# Nanobody mutants against a prephenate dehydrogenase

The target is prephenate dehydrogenase from Alteromonadaceae, possibly a single domain of it.

Target sequence: MLNILENIRQNLALAYEKAQECDQILDQLQQNGQGKFSAIFTDGFVTQATRFKPYVEEIAQDFYPYTQLSEAQQQQIEPQVLAAIVVKLEKVFSTQAKFQQSVSEAE

Starting nanobody (VHH), numbered sequentially along the chain: QVQLVESGGGLVQAGGSLRLSCAASGIGDNLNFMGWYRQAPGKERELVAGIYWSLGIPYYADSVKGRFTISRDNAKNTVYLQMNSLKPEDTAVYYCAAIDRDNIDTLYWGQGTQVTVSS

Folding the sequences together gives this model.
């Protein structure tokens, strides 16, 4: 069974890849004078940004302390702690998917 | 109102197997985590296994790795615990637990189901 921290790390890597894709589209839209640009998330994050990458970086910052723990300490992490990180990941993935769908439908 | 309904407990000989299920209602699409805690007499309730719902990330306590398998049915908001190679020390009340993504500091609890492993 994969270590739960390694699973979260893999999902963070995927979120970064999707953020690059979405942010390239957002850059292109802004260059073309299309759309209005406000913070992507109004709730659930400290970060306020018009791109996805800063939000994924916030999740990475939240996750980083747990990667610094010893193996024994990692076994003591309570599920509520990791649930908070997973909630942020879920929000990012969901919004990336909705954004990519909306761009596809506008074509 | 979130409700968790467990089933599948019972009496089994050491080396045997049981399968627990827990269905969540009243949580809709907000389910973030479902899992199983257990509590033996005179001991603290401990997390045994769980799954982070939308991403499908499982967790297992070291004492059950390789013997227990957690799985889910997304459409039914239902989690399953397959317990193999049961030992007398697995004897406990098993409680289903869930986390709502909108209230992550609070665990919702089932009523518990007794698992008894005889030697």
């Amino acid at each position: 069974m994969l270590n739960i921290l390694e699973n979260i790390r893999q999902n963070l890597a995927l979120a970064y890849e999707k953020a690059q894709e979405c942010d390239q589209i957002l850059d292109q839209l802004q260059q073309n004078g299309q759309g209005k640009f406000s913070a992507i998330f109004t709730d659930g994050f400290v970060t306020q940004a018009t791109r996805f990458k800063p939000y994924v970086e916030e999740i990475a910052q939240d996750f980083y302390p747990y990667t610094q723990l010893s193996e024994a300490q990692q076994q003591q992490i309570e599920p509520q702690v990791l649930a908070a990180i997973v909630v942020k990941l879920e929000k990012v993935f969901s919004t990336q998917a909705k954004f990519q769908q909306s761009v596809s439908e506008a074509e | 109102q979130v409700q968790l309904v467990e089933s599948g407990g019972g009496l089994v000989q050491a080396g045997g197997s049981l399968r627990l299920s827990c269905a969540a209602s009243g949580i809709g699409d907000n389910l973030n985590f479902m899992g199983w805690y257990r509590q033996a007499p005179g001991k603290e309730r401990e997390l045994v296994a769980g799954i982070y719902w939308s991403l499908g990330i499982p967790y297992y306590a070291d004492s059950v790795k390789g013997r227990f398998t957690i799985s889910r049915d997304n459409a039914k908001n239902t989690v399953y615990l397959q317990m193999n190679s049961l030992k007398p020390e697995d004897t406990a009340v098993y409680y289903c637990a869930a986390i709502d993504r909108d209230n992550i500091d609070t665990l919702y609890w089932g009523q518990g189901t007794q698992v008894t492993v005889s030697s």

All structures and binding effects described here are predicted by computation, not measured.

## Arg101Trp

The Arg101Trp mutant scores far below the parent sequence, which is the best design so far and here the starting nanobody. Arg101, in the binder's CDR3, forms a salt bridge with target Glu90, whereas the mutant cannot be placed reliably on the target. Tryptophan is bulky and uncharged, so loss of the charge pair is a likely cause, perhaps compounded by poor fit. Arg101 is retained.

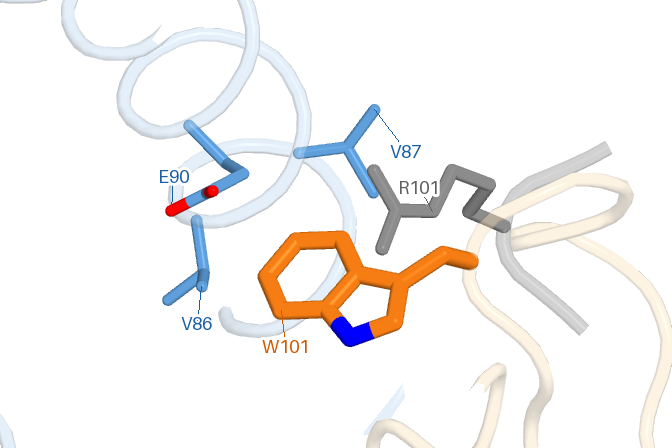
Arg101Trp near target Val86, Val87 and Glu90, with the old side chain in gray, the new one in orange and target residues in blue. In every panel, a dashed line is a polar contact in that particular model; the text follows the consensus of the predictions, so the two can differ.

## Leu55His

The predicted effect of Leu55His is negative. In the parent sequence, this CDR2 leucine rests against target Val86; with histidine, the binding arrangement becomes uncertain. A polar imidazole is probably a poorer partner for valine than an aliphatic side chain is, and the mutation is dropped.

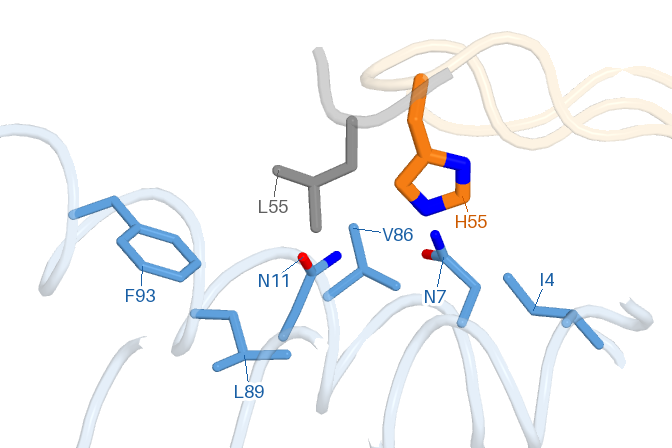
Leu55His with target Ile4, Asn7, Asn11, Val86, Leu89 and Phe93.

## Tyr52Ile

Predicted affinity is lower with Tyr52Ile. The binder's Tyr52, in CDR2, covers a hydrophobic patch formed by target Ile4, Pro79, Leu82, Ala83 and Val86, and the mutant yields no dependable complex. Isoleucine is hydrophobic too, but it presumably lacks the reach and flat face needed to span this patch. Tyrosine stays.

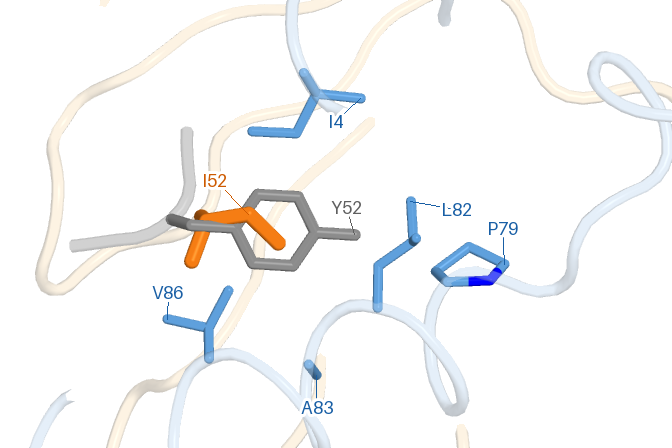
Tyr52Ile with target Ile4, Pro79, Leu82, Ala83 and Val86.

## Asp105Lys

Asp105Lys scores above the parent sequence. The CDR3 aspartate has no persistent contact with the target, and lysine only grazes target Gln80, while binder Tyr59 gains contact with target Ile4. These small changes do not clearly explain the result, although reversing the charge may suit a target rich in acidic residues. The mutant becomes the parent sequence.

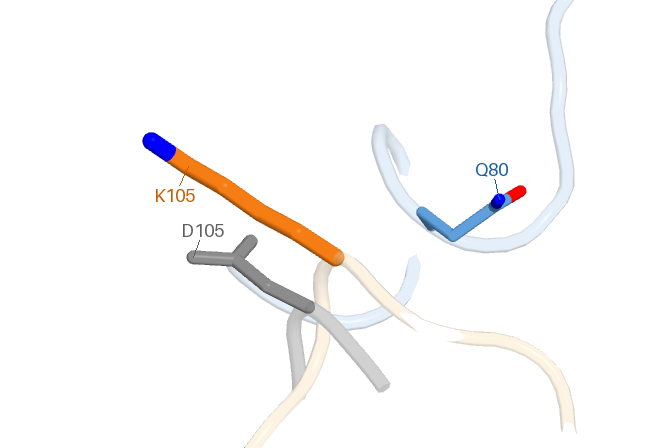
Asp105Lys beside target Gln80.

## Ile104Leu

For Ile104Leu, the predicted effect is negative. Isoleucine at this CDR3 position touches target Ala84, and leucine keeps that contact while also reaching target Val87. The wider hydrophobic contact does not account for the decline, and the mutation is not adopted in this background.

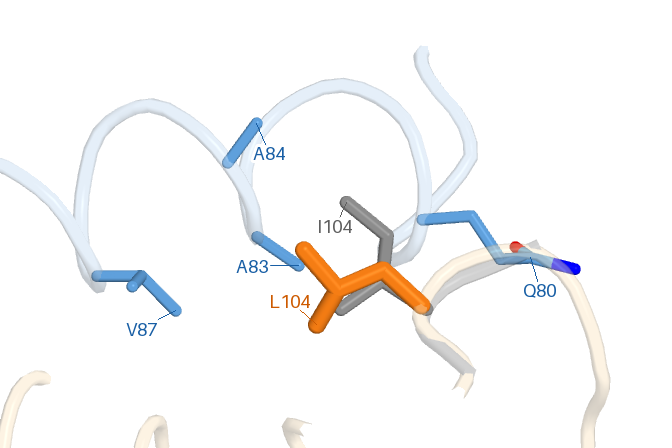
Ile104Leu with target Gln80, Ala83, Ala84 and Val87.

## Phe33Leu

Phe33Leu gives a much lower predicted affinity. The binder's Phe33, in CDR1, lies against target Pro79, but the leucine mutant has no well-defined position on the target. Aromatic rings stack favorably on proline, and a smaller aliphatic side chain probably supports this part of the interface less well. Phe33 is kept.

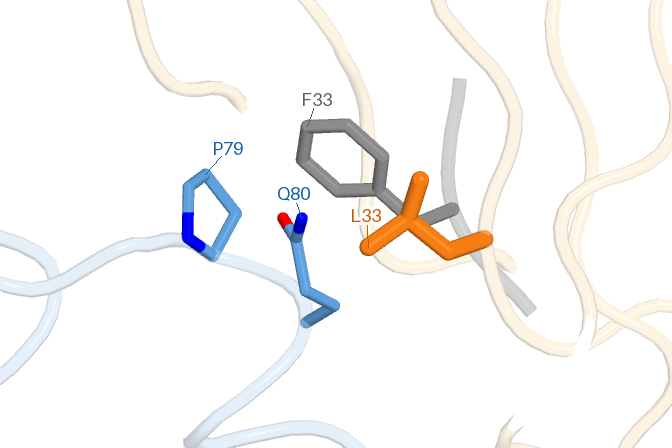
Phe33Leu with target Pro79 and Gln80.

## Ser54Arg

The predicted effect of Ser54Arg is positive. Both serine and arginine at this CDR2 position contact target Glu90. No salt bridge is evident in this model, but a long, positively charged side chain near the carboxylate plausibly improves electrostatic complementarity. Arg54 joins Lys105 in the parent sequence.

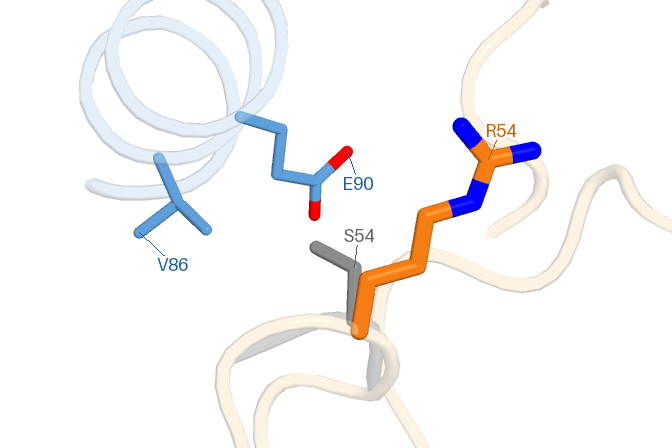
Ser54Arg with target Val86 and Glu90.

## Ile99Asn

With Ile99Asn, the nanobody scores far below the parent sequence. Ile99, in CDR3, sits against target Pro79 and Gln80, and its replacement leaves the docking unresolved. Asparagine is of similar size but polar, which suggests that the site needs a nonpolar surface against the proline ring and the glutamine's methylene groups. The mutation is discarded.

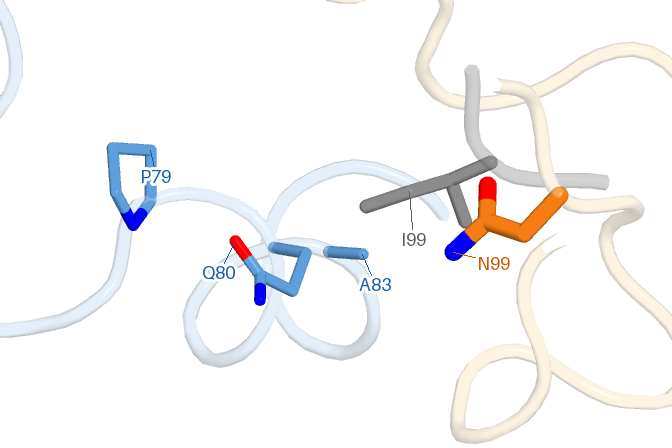
Ile99Asn with target Pro79, Gln80 and Ala83.

## Ile104Leu

Made in the parent sequence that now carries Arg54, Ile104Leu gives a higher predicted affinity. Here isoleucine contacts target Ala83 and Ala84, and leucine extends the contact to Val87. Elsewhere, binder Tyr59 gains a hydrogen bond to the backbone of target Gln75, and binder Asp62 comes to lie against that same glutamine.

Leucine also reached Val87 in the earlier mutant, so that contact alone cannot explain the reversal. The two backgrounds differ only at binder position 54, suggesting that the benefit depends on how the whole nanobody is seated. Leu104 is carried forward.

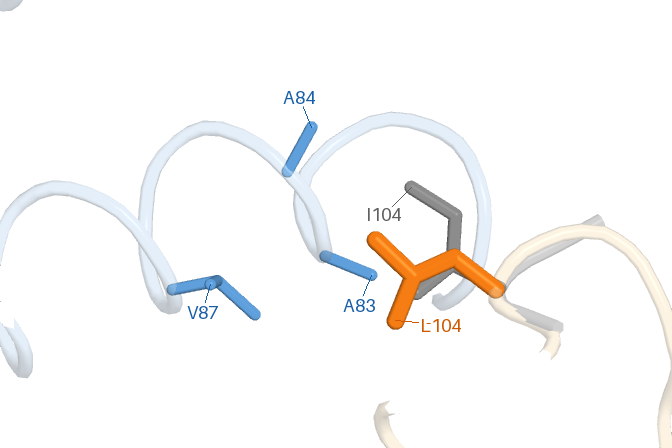
Ile104Leu with target Ala83, Ala84 and Val87.

## Arg101Asn

Arg101Asn scores below the parent sequence. The salt bridge to target Glu90 gives way to a contact with target Val87. Binder Asn32 and Ile99 gain contact with target Ala83, the former also hydrogen bonding to its backbone. However, binder Leu104 loses target Ala83 and Val87, and binder Asp62 loses target Gln75. Since a large aromatic and a small polar replacement both fare worse, the positive charge probably matters, and Arg101 remains.

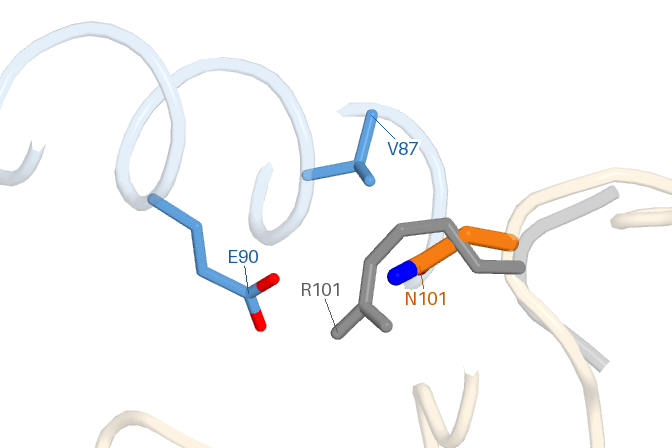
Arg101Asn with target Val87 and Glu90.

## Asn32His

Predicted affinity is higher for Asn32His. The CDR1 asparagine makes only marginal contact with target Ala83, Val87 and Glu90. Histidine settles against Ala83, Val86 and Val87 and hydrogen bonds to both the Ala83 backbone and Glu90. Its ring seems well suited to a stretch of helix where small hydrophobic residues border an acidic one.

CDR2 also adjusts. The backbone of binder Pro58 gains a hydrogen bond to target Asn7, while binder Ile57 loses target Ile4. Binder Tyr59 now touches target Pro79 and moves its hydrogen bond from the backbone of target Gln75 to that of Ile77. His32 enters the parent sequence.

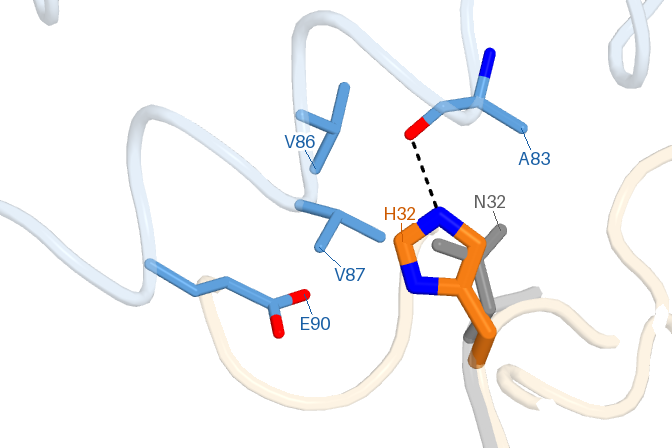
Asn32His with target Ala83, Val86, Val87 and Glu90.

## Tyr52Thr

The predicted effect of Tyr52Thr is strongly negative. In this parent sequence, binder Tyr52 contacts target Ile4, Pro79 and Val86 and hydrogen bonds to the Pro79 backbone. No reliable binding mode emerges with threonine. It has a hydroxyl but, like isoleucine, is probably too short to fill the space left by the ring. Tyr52 is preserved.

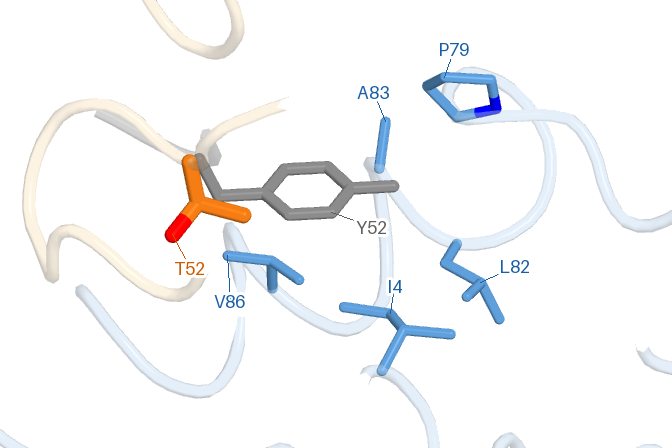
Tyr52Thr, with the mutant laid onto the parent sequence's pose, near target Ile4, Pro79, Leu82, Ala83 and Val86.

## Leu104Ile

The reversion Leu104Ile lowers predicted affinity. Isoleucine keeps target Ala83 and Ala84 but no longer reaches Val87. Binder Ile57 regains target Ile4, while the hydrogen bond from binder Pro58 to target Asn7 and the contact of binder Tyr59 with target Pro79 disappear. The result agrees with a preference for leucine when Arg54 is present, possibly acting through the seating of CDR2. Leu104 stays.

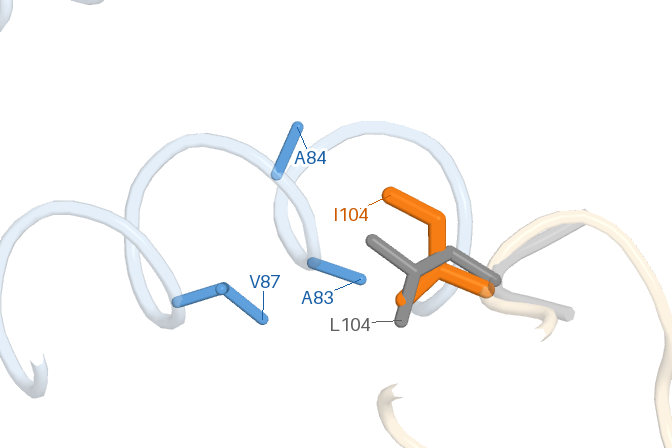
Leu104Ile with target Ala83, Ala84 and Val87.

## Phe33Leu

In the current parent sequence, Phe33Leu again scores far below phenylalanine. This time leucine is modelled in contact with target Pro79, but other interactions are lost. These are the salt bridge that binder Arg54 now makes with target Glu90, and the hydrogen bonds from binder Pro58 to target Asn7 and from binder Tyr59 to the target Ile77 backbone. Merely touching the proline appears insufficient; the aromatic ring may hold the nanobody in register. Phe33 is retained.

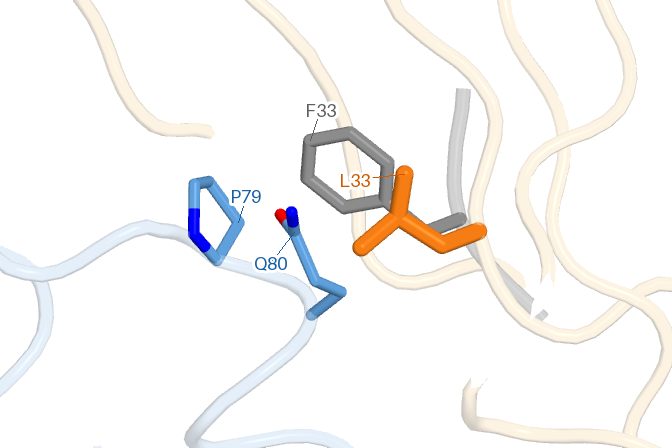
Phe33Leu alongside target Pro79 and Gln80.

## Leu107Ile

Leu107Ile has a large negative predicted effect. Either side chain at this CDR3 position contacts target Gln80. The mutant gains hydrogen bonds from binder Tyr59 to the target Gln75 backbone and from the binder Lys105 backbone to target Gln80. It loses the hydrogen bonds of binder His32 to target Ala83 and Glu90, along with binder Arg54's salt bridge to Glu90. Branching closer to the backbone may shift CDR3 and tilt the nanobody away from these partners. The mutation is not kept.

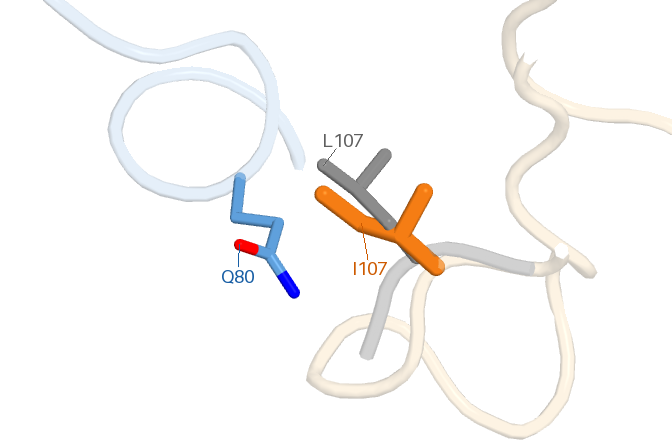
Leu107Ile beside target Gln80.

## Tyr59Phe

Tyr59Phe scores below the parent sequence. The CDR2 ring still contacts target Ile4 and Pro79 and adds Met1, but without the hydroxyl, the hydrogen bond to the backbone of target Ile77 is gone. The salt bridge from binder Arg54 to target Glu90 and the contact of binder Asp62 with target Gln75 also vanish. The hydroxyl probably anchors this edge of the interface to the target loop, and Tyr59 remains.

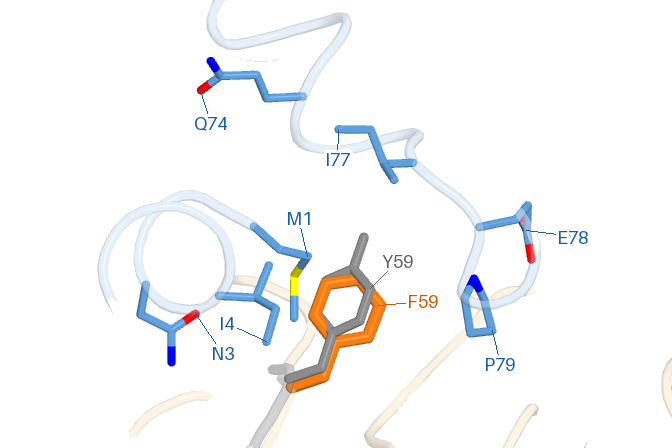
Tyr59Phe with target Met1, Asn3, Ile4, Gln74, Ile77, Glu78 and Pro79.

## Asn32His/Ser54Arg/Ile104Leu/Asp105Lys

The best design overall is Asn32His/Ser54Arg/Ile104Leu/Asp105Lys. It scores far above the starting nanobody, and its interface is predicted with confidence.

Final sequence: QVQLVESGGGLVQAGGSLRLSCAASGIGDNLHFMGWYRQAPGKERELVAGIYWRLGIPYYADSVKGRFTISRDNAKNTVYLQMNSLKPEDTAVYYCAAIDRDNLKTLYWGQGTQVTVSS

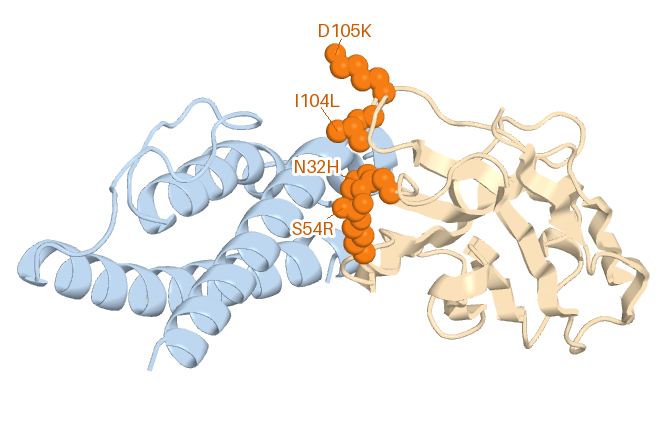
The whole final complex, with the target in pale blue, the binder in pale orange and side chains that differ from the start as orange spheres.

The predictions favor a binder that covers the target helix from Pro79 to Phe93 and the neighboring N-terminal helix. Around target Pro79, they favor aromatic rings at binder positions 33 and 52 and a hydrophobic Ile99. The binder's Tyr59 adds a ring against target Ile4 and Pro79, with a hydroxyl for the Ile77 backbone.

Target Glu90 is best met by positive charges and hydrogen bond donors, supplied by binder Arg101, Arg54 and His32, the last also covering target Ala83, Val86 and Val87. Leucine is preferred at binder position 55, which finally lies against target Leu89, Glu90 and Phe93, and at 107, against target Gln80. It is also preferred at 104, over target Ala83, Ala84 and Val87, though only in backgrounds containing Arg54. Lysine is favored over aspartate at binder position 105 despite little direct contact.

The predictions argue against shrinking the aromatic residues, making binder positions 55 or 99 polar, and removing the Arg101 charge or the Tyr59 hydroxyl. Even exchanges of leucine and isoleucine call for caution, because a mutant can keep its local contacts while losing others across the interface.